The target was a nuclear transport factor 2 family protein from Longimicrobium sp.

Target sequence: MTRILLILLALAVTAPADARAQAAAEDSVRAVVVQMFDAMRTRDSASLRSLFTADARLQTAVVRRDGTPSLTTEPVDSFVHAVGAPSEVVWDERVDAWHVRIDGPLAVATVDYSFYAGPQFSHCGIDAFQLFRGTDGWKIFQLTDTRRRTGCPVQPGSSPP

Starting nanobody, numbered sequentially along its chain: QVQLVESGGSLVQPGGSLRLSCAASGRTSLLKAMGWFRQAPGKEREFVAAIDLSIDDTNYADSAKGRFTLSRDNTKNTVYLQMNSLKPDDTAVYYCAATYGNVFLDKTTFAQYWGQGTQVTVSS

Here is the predicted structure of the unmutated complex.
Amino acid sequence: MTRILLILLALAVTAPADARAQAAAEDSVRAVVVQMFDAMRTRDSASLRSLFTADARLQTAVVRRDGTPSLTTEPVDSFVHAVGAPSEVVWDERVDAWHVRIDGPLAVATVDYSFYAGPQFSHCGIDAFQLFRGTDGWKIFQLTDTRRRTGCPVQPGSSPP
Amino acid sequence: QVQLVESGGSLVQPGGSLRLSCAASGRTSLLKAMGWFRQAPGKEREFVAAIDLSIDDTNYADSAKGRFTLSRDNTKNTVYLQMNSLKPDDTAVYYCAATYGNVFLDKTTFAQYWGQGTQVTVSS
């Protein structure tokens, strides 16, 4: 009787802590992605670069106009340079939906995104992230995006004539 | 840093044709899109045509569809605008534009790099 009661109390104590640890880890992963979008909006090249591993890969997966699938690769430093280059409009990438999965030092996150050039909707797609938890926290080592102008959750407003 | 140099602007009669070119130099391997905008006297700059260099997809303003053709050479450092059936309303300074950014060049997007412009005049 007494041994069964102690076992039940131990199980009850551990369940909330496990759920909170899972939620905190997922929040930490989402924070890295949010920091990337914040760095894009503020053109903060240094903060942006710090979110990636040294050997991170950036790719774009699209279907060309002729129907041919294409997968292109870009160096992280090219993306960092593009973010830091002068522009009259803010690059504002917004999250429409999250999906996060964590297994030890690996996080996989997908983001349904809507991209705004200043106040104007530009395009939507999916960002697919892979992150590694090192001694300095979560860092992006793979990011692949898609881009489309149809089937987006945001409809472009009518332009005045 | 990227430099864009337009050429080919001229005086032509209505119904005529003209070919504009834009040569890019500098860090051109990082460019994501190139295209053309135009500005008539007293009007705002407006989008004409652009190509997404990652997917080879082209986009045209309604005023250009069916009359203008955007193309590029095999080196991807030069884009061309073939303009046919020219109208007086096509009279403008034509600007080459380019960006590194993860954005499409279109009527809603500013480019990061601009050429100096080339004058196109269509008059009888």

All structures and binding outcomes here were computed predictions, not measurements.

## Variant 1: CDR3 positions 104 and 112

With Phe104→Tyr and Gln112→Glu in the binder, predicted binding went up sharply. Tyr104 lay against target His123, Arg147 and Arg149, as phenylalanine had. Glu112 exchanged glutamine's hydrogen bond to the target's Ala82 backbone for one to Trp91, and added packing against Val89. The pose shifted, and binder Tyr100 also reached target Trp91. An acid may suit this arginine-rich site, although neither mutation was tested alone. This variant became the template, the best design so far and the base for further mutations.

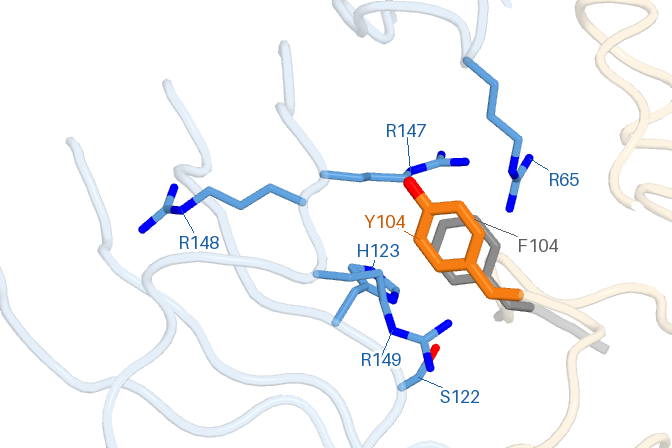
Phe104→Tyr beside target His123, Arg147 and Arg149, with the old side chain gray, the new one orange and target residues blue. These views use one predicted model apiece and draw its polar contacts as dashes; the text counts only contacts that most of the models share.

## Variant 2: CDR1 and CDR2

Leu30→Tyr with Asn59→Gln greatly reduced predicted target engagement relative to the template. Tyr30 kept leucine's contacts with Ser78 and His81 on a target helix. Gln59 still touched target Arg65 but lost asparagine's hydrogen bond, perhaps because the longer side chain misplaced the amide. Binder Tyr100 also came away from target Trp91. Neither mutation was kept.

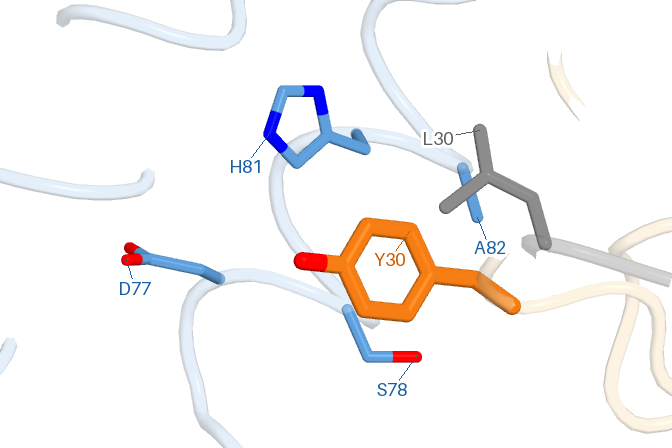
Leu30→Tyr near target Ser78, His81 and Ala82.

## Variant 3: an amide and a hydroxyl

The Asn59→Lys, Tyr100→Phe variant was predicted to be a severely impaired binder and was dropped. It could not be placed reliably on the target. In the template, Asn59 hydrogen-bonded to target Arg65, which lysine might repel. Tyr100 in CDR3 rested on target Ala82, Ala85 and Trp91, and phenylalanine removed only its hydroxyl. Either change could have been responsible.

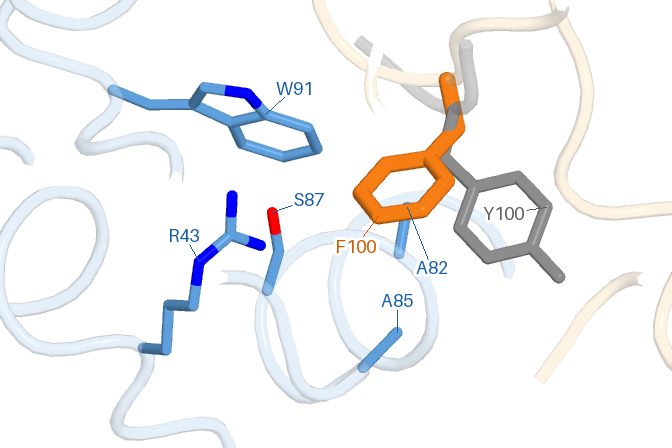
Tyr100→Phe laid onto the template's pose, near target Ala82, Ala85 and Trp91.

## Variant 4: positions 58 and 101

With Thr58→Gln and Gly101→Tyr applied, binding was expected to be much reduced, so the template stood. Position 58 in CDR2 only grazed target Arg65 with either residue. In CDR3, glycine had hardly reached target Trp91, whereas tyrosine packed against Val89, Trp91 and Ala117. Contacts were gained elsewhere too, so they did not explain the decline.

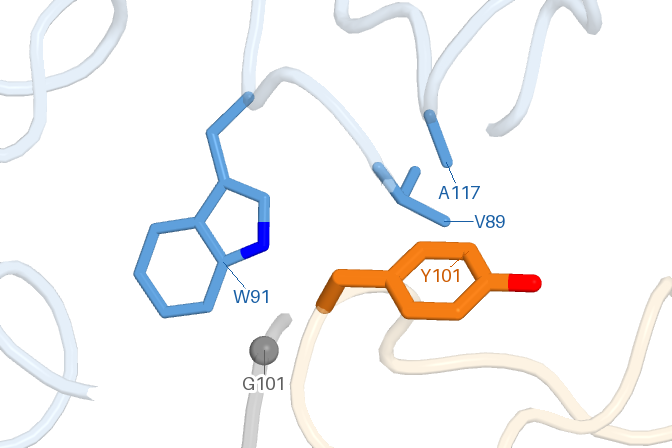
Gly101→Tyr among target Val89, Trp91 and Ala117.

## Variant 5: around target Trp91

The Tyr100→Phe, Glu112→Asn variant appeared in the prediction to bind far less strongly than the template and was set aside. No dependable pose emerged. Asparagine, shorter and neutral, may have been unable to replace glutamate against target Val89 and Trp91. Phe100 had now appeared in two poor variants, which suggested a role for the hydroxyl without isolating it.

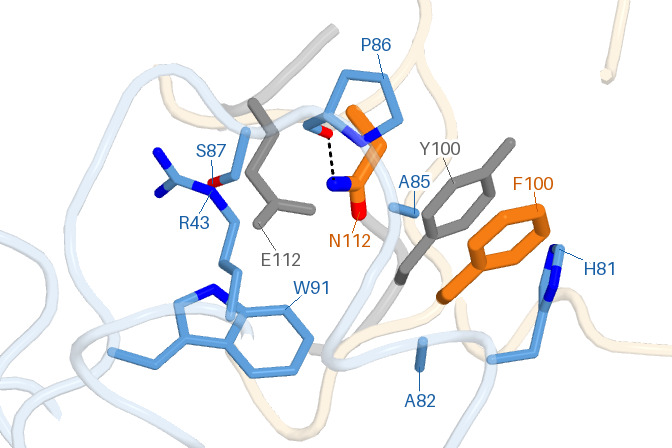
Tyr100→Phe and Glu112→Asn with target Arg43, Ala82, Ser87 and Trp91.

## Variant 6: CDR1 positions 27 and 30

Following Arg27→Met and Leu30→Ile, the nanobody was predicted to bind more weakly, and the template was retained. Met27 packed against target His81, which arginine had only brushed, while Ile30 traded leucine's contacts with target Ser78 and His81 for Ala82. Despite some new CDR3 contacts, binder Tyr100 lost target Ala85. Isoleucine branches nearer the backbone than leucine and may have fitted this helix less well.

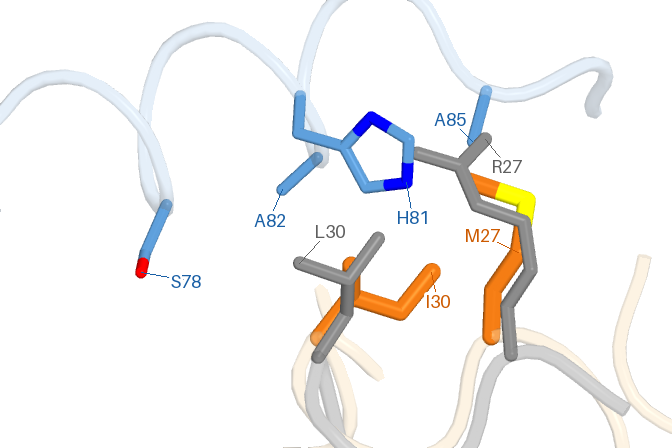
Leu30→Ile and Arg27→Met alongside target Ser78, His81 and Ala82.

## Variant 7: positions 57 and 113

With Asp57→Asn and Tyr113→Phe, computed binding went down steeply, and both were discarded. The variant's pose was uncertain. Asp57 in CDR2 had lain against target Arg64 and Arg65, forming a salt bridge to the latter and a hydrogen bond to its backbone. Tyr113 in CDR3 had hydrogen-bonded to the backbone of target Pro86. The mutations largely preserved shape, so the missing charge, hydroxyl or both probably mattered.

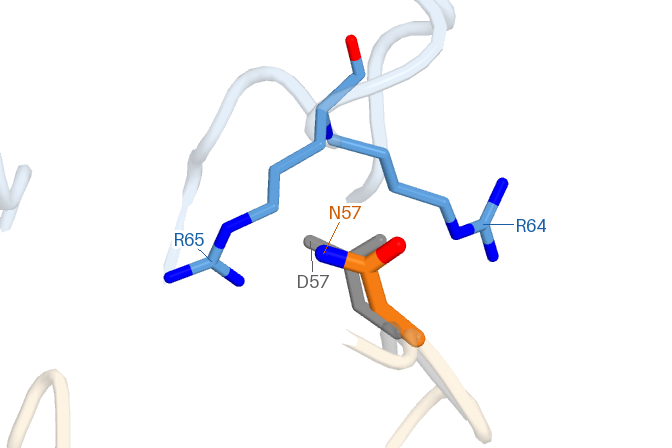
Asp57→Asn laid onto the template's pose, beside target Arg64 and Arg65.

## Variant 8: three CDR3 positions

Together, Tyr100→Asp, Tyr104→Phe and Glu112→Lys left modelled engagement far below that of the template, which stayed in place. No trustworthy pose was available to inspect. Asp100 removed the ring that had rested on target Trp91, Phe104 restored the starting residue beside target His123, and Lys112 reversed a charge near target Arg43. Lost packing and repulsion were both plausible causes.

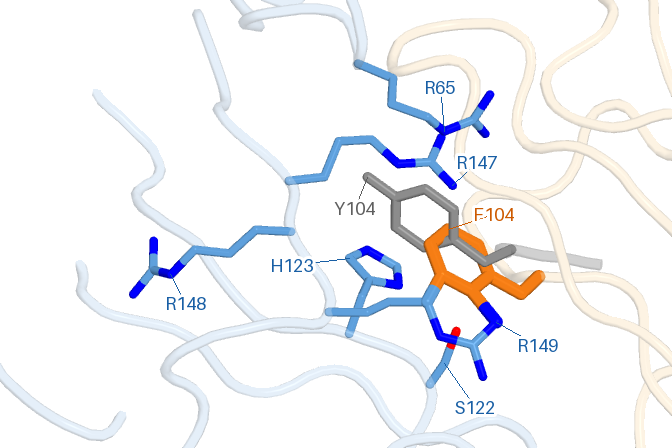
Tyr104→Phe next to target His123, Arg147 and Arg149.

## Variant 9: positions 31 and 101

For Leu31→Ile with Gly101→Ala, the computed verdict was an improved binder. Position 31 in CDR1 made no lasting target contact before or after. Ala101 packed against target Trp91, which glycine had scarcely reached, so its methyl may have filled a small gap or steadied the loop. Binder Val103 gained a backbone hydrogen bond to target Arg147, Phe110 reached target Ala117, and Glu112 hydrogen-bonded to target Ser87, although Tyr104 lost its packing on target His123 and Arg147. Both mutations entered the template.

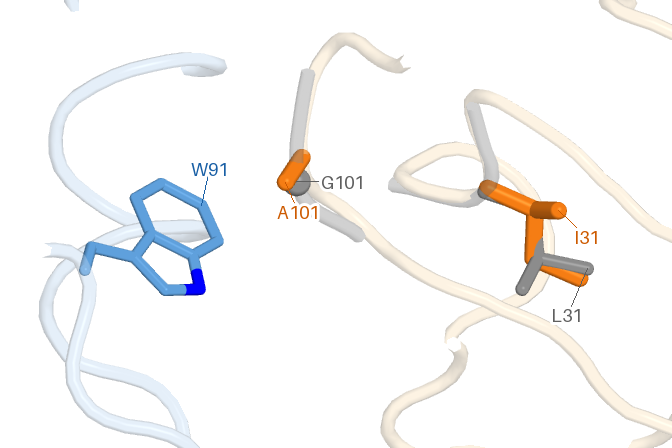
Gly101→Ala and Leu31→Ile, shown with target Trp91.

## Variant 10: positions 30, 100 and 113

Once Leu30→Asn, Tyr100→Gly and Tyr113→Trp were applied, expected binding was greatly reduced. Asn30 held target His81 but lost Ser78. Gly100 left almost none of tyrosine's packing on target Ala82, Ala85 and Trp91, and Trp113 lacked the hydrogen bond to target Pro86. New contacts elsewhere apparently did not compensate, and none of the mutations was kept.

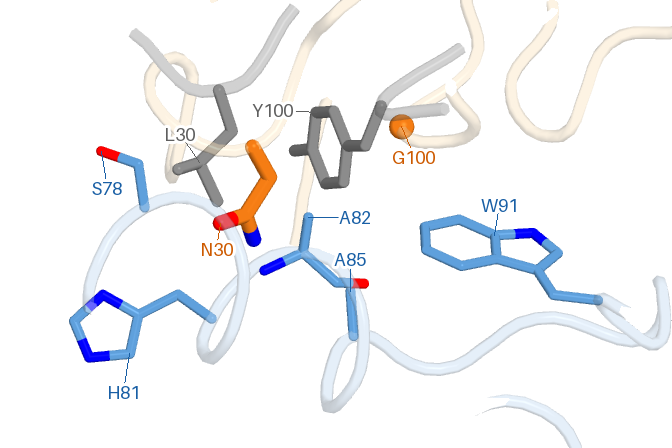
Leu30→Asn and Tyr100→Gly near target Ser78, His81, Ala82 and Trp91.

## Variant 11: an acid and two aromatics

The Ile55→Asp, Tyr100→Trp, Ala101→Tyr variant was modelled as binding much less strongly than the template and was rejected. Asp55 in CDR2 formed a salt bridge with target Arg64 but gave up isoleucine's backbone hydrogen bond there and its packing on Val62. Trp100 left target Ala85 and Trp91 and reached Phe79, while Tyr101 added contacts with target Phe115 and Arg147. The pose shifted, possibly to accommodate the larger rings, and binder Asp52 lost its salt bridge to target Arg147.

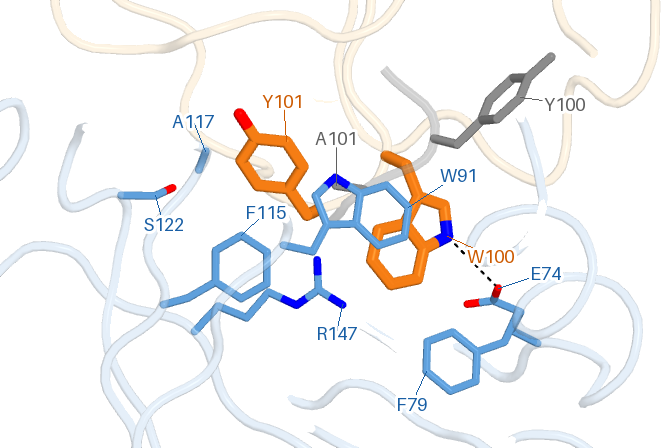
Ala101→Tyr and Tyr100→Trp among target Phe79, Trp91, Phe115 and Arg147.

## Variant 12: positions 55 and 112

After Ile55→His and Glu112→Leu, predicted binding was far weaker, and the template was unchanged. The variant had no reliable placement. Histidine put a polar ring where isoleucine had met target Val62. Leucine could supply neither the salt bridge that Glu112 now made with target Arg43 nor its hydrogen bonds to Ser87 and Trp91, a likely cost.

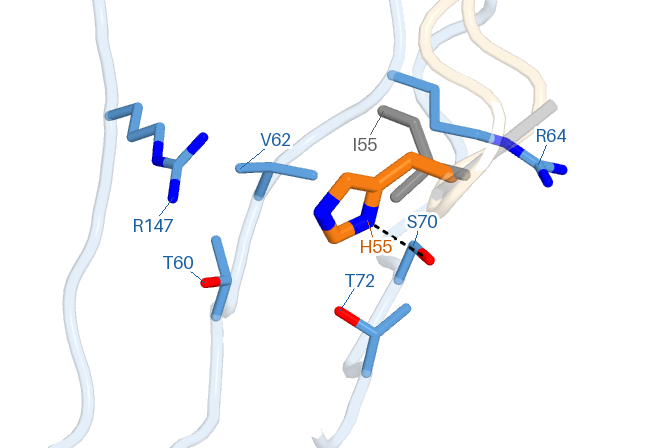
Ile55→His near target Thr60, Val62 and Arg64.

## Variant 13: two glycines

With Thr58→Gly and Tyr113→Gly, predicted binding fell a long way, and neither was carried forward. Gly58 gained a backbone hydrogen bond to target Arg65, which threonine had only skimmed, but Gly113 lost the link to target Pro86. Other contacts vanished too, including the salt bridge from binder Glu112 to target Arg43, so Tyr113 may have helped position its neighbour.

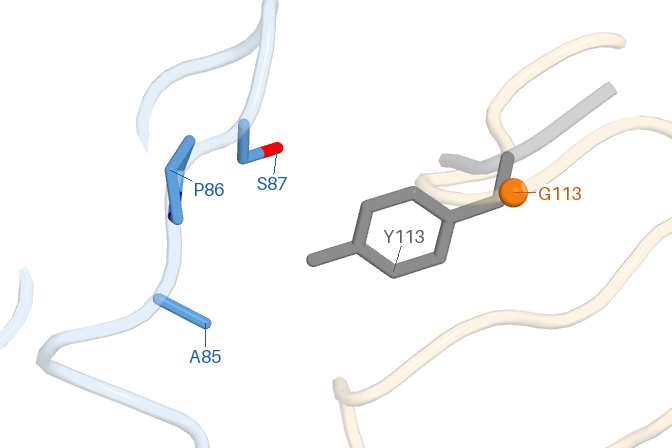
Tyr113→Gly beside target Ala85, Pro86 and Ser87.

## Variant 14: positions 54, 57 and 107

Ser54→Gly, Asp57→Glu and Lys107→Asn improved predicted engagement, and all three joined the template. Local changes were modest. Gly54 in CDR2 remained marginal beside target Thr72, Glu57 kept aspartate's contacts with target Arg64 and Arg65, and Asn107 in CDR3 brushed target Gln120 where lysine had made no stable contact. Binder Asn102 gained hydrogen bonds to target Thr60 and Arg147 as Val103 lost its own to that arginine, and Tyr104 regained target His123. Removing a positive charge may have suited this basic surface, but no mutation could be credited alone.

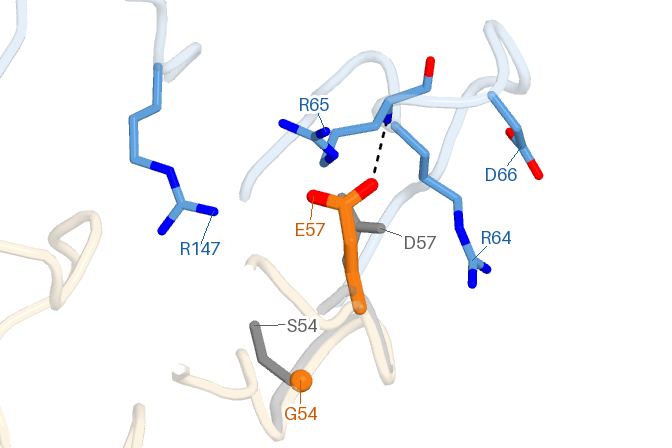
Asp57→Glu and Ser54→Gly with target Arg64, Arg65 and Arg147.

## Variant 15: two CDR3 asparagines

Asn102→Ser with Asn107→Lys gave a much poorer predicted binder, and neither was adopted. The shorter Ser102 lost the hydrogen bonds to target Thr60 and Arg147, and Lys107 no longer brushed target Gln120. The pose moved, separating binder Asp52 from target Arg147 and binder Ile55 from target Val62. Since earlier templates had tolerated Lys107, Ser102 was the likelier cause.

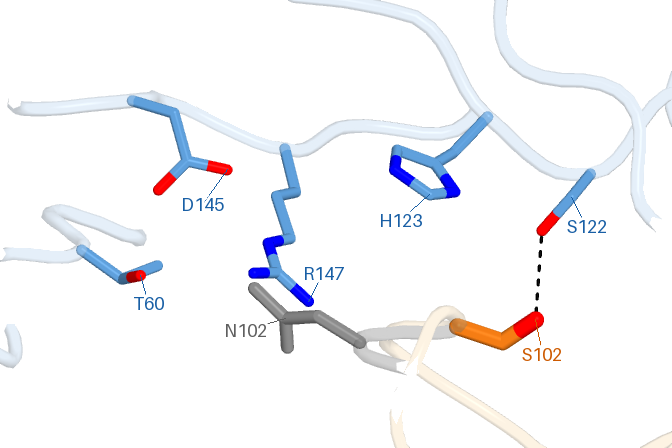
Asn102→Ser near target Thr60, Ser122, His123 and Arg147.

## Variant 16: positions 27 and 112

With Arg27→Tyr and Glu112→Val in place, binding was expected to be far weaker, so the template stood. Tyr27 packed against target His81 more fully than arginine had. Val112 merely grazed target Pro86, losing glutamate's contacts with Arg43, Ser87, Val89 and Trp91, and binder Tyr113 lost its hydrogen bond to target Pro86. These losses probably outweighed the added CDR1 contact.

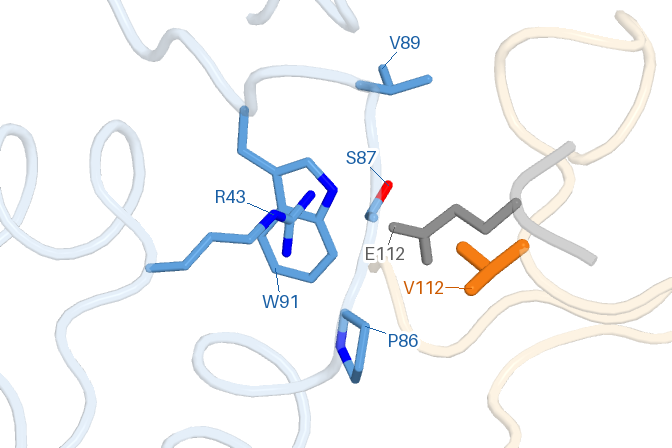
Glu112→Val among target Arg43, Pro86, Ser87, Val89 and Trp91.

## What the predictions favored

Variant 14 was the best design overall, with predicted binding far above the start. It carried Leu31→Ile, Ser54→Gly, Asp57→Glu, Gly101→Ala, Phe104→Tyr, Lys107→Asn and Gln112→Glu.

Final sequence: QVQLVESGGSLVQPGGSLRLSCAASGRTSLIKAMGWFRQAPGKEREFVAAIDLGIDETNYADSAKGRFTLSRDNTKNTVYLQMNSLKPDDTAVYYCAATYANVYLDNTTFAEYWGQGTQVTVSS

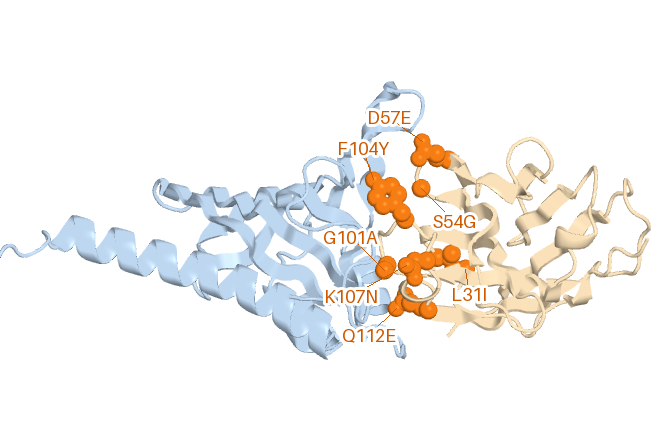
The final complex, with the target pale blue, the binder pale orange and side chains that differ from the start as orange spheres.

Mutations always came in groups, so preferences at single positions remained inferences. Around target Trp91, the predictions favored a binder with tyrosine at 100, a small alanine at 101 and glutamate at 112, which combined packing, hydrogen bonds and a salt bridge. They also favored polar groups with the reach of binder Tyr113, toward target Pro86, and Asn102, toward target Thr60 and Arg147.

Acids at binder positions 52, 57 and 106 met target Arg147, Arg65 and Arg149 respectively, while binder Asn59 hydrogen-bonded to target Arg65 and Lys32 paired with target Glu74. Binder Leu30, Ile55, Val103, Tyr104 and Phe110 supplied aliphatic and aromatic packing. Positions 32, 52, 103, 106 and 110 were never varied, so their roles rested on modelled contacts alone.

The predictions disfavored variants that put a large ring at 101, removed the acid at 57 or 112, or replaced Leu30, Ile55, Asn59, Tyr100, Asn102 or Tyr113. They favored modest changes that preserved these contacts and made the binder no more positive.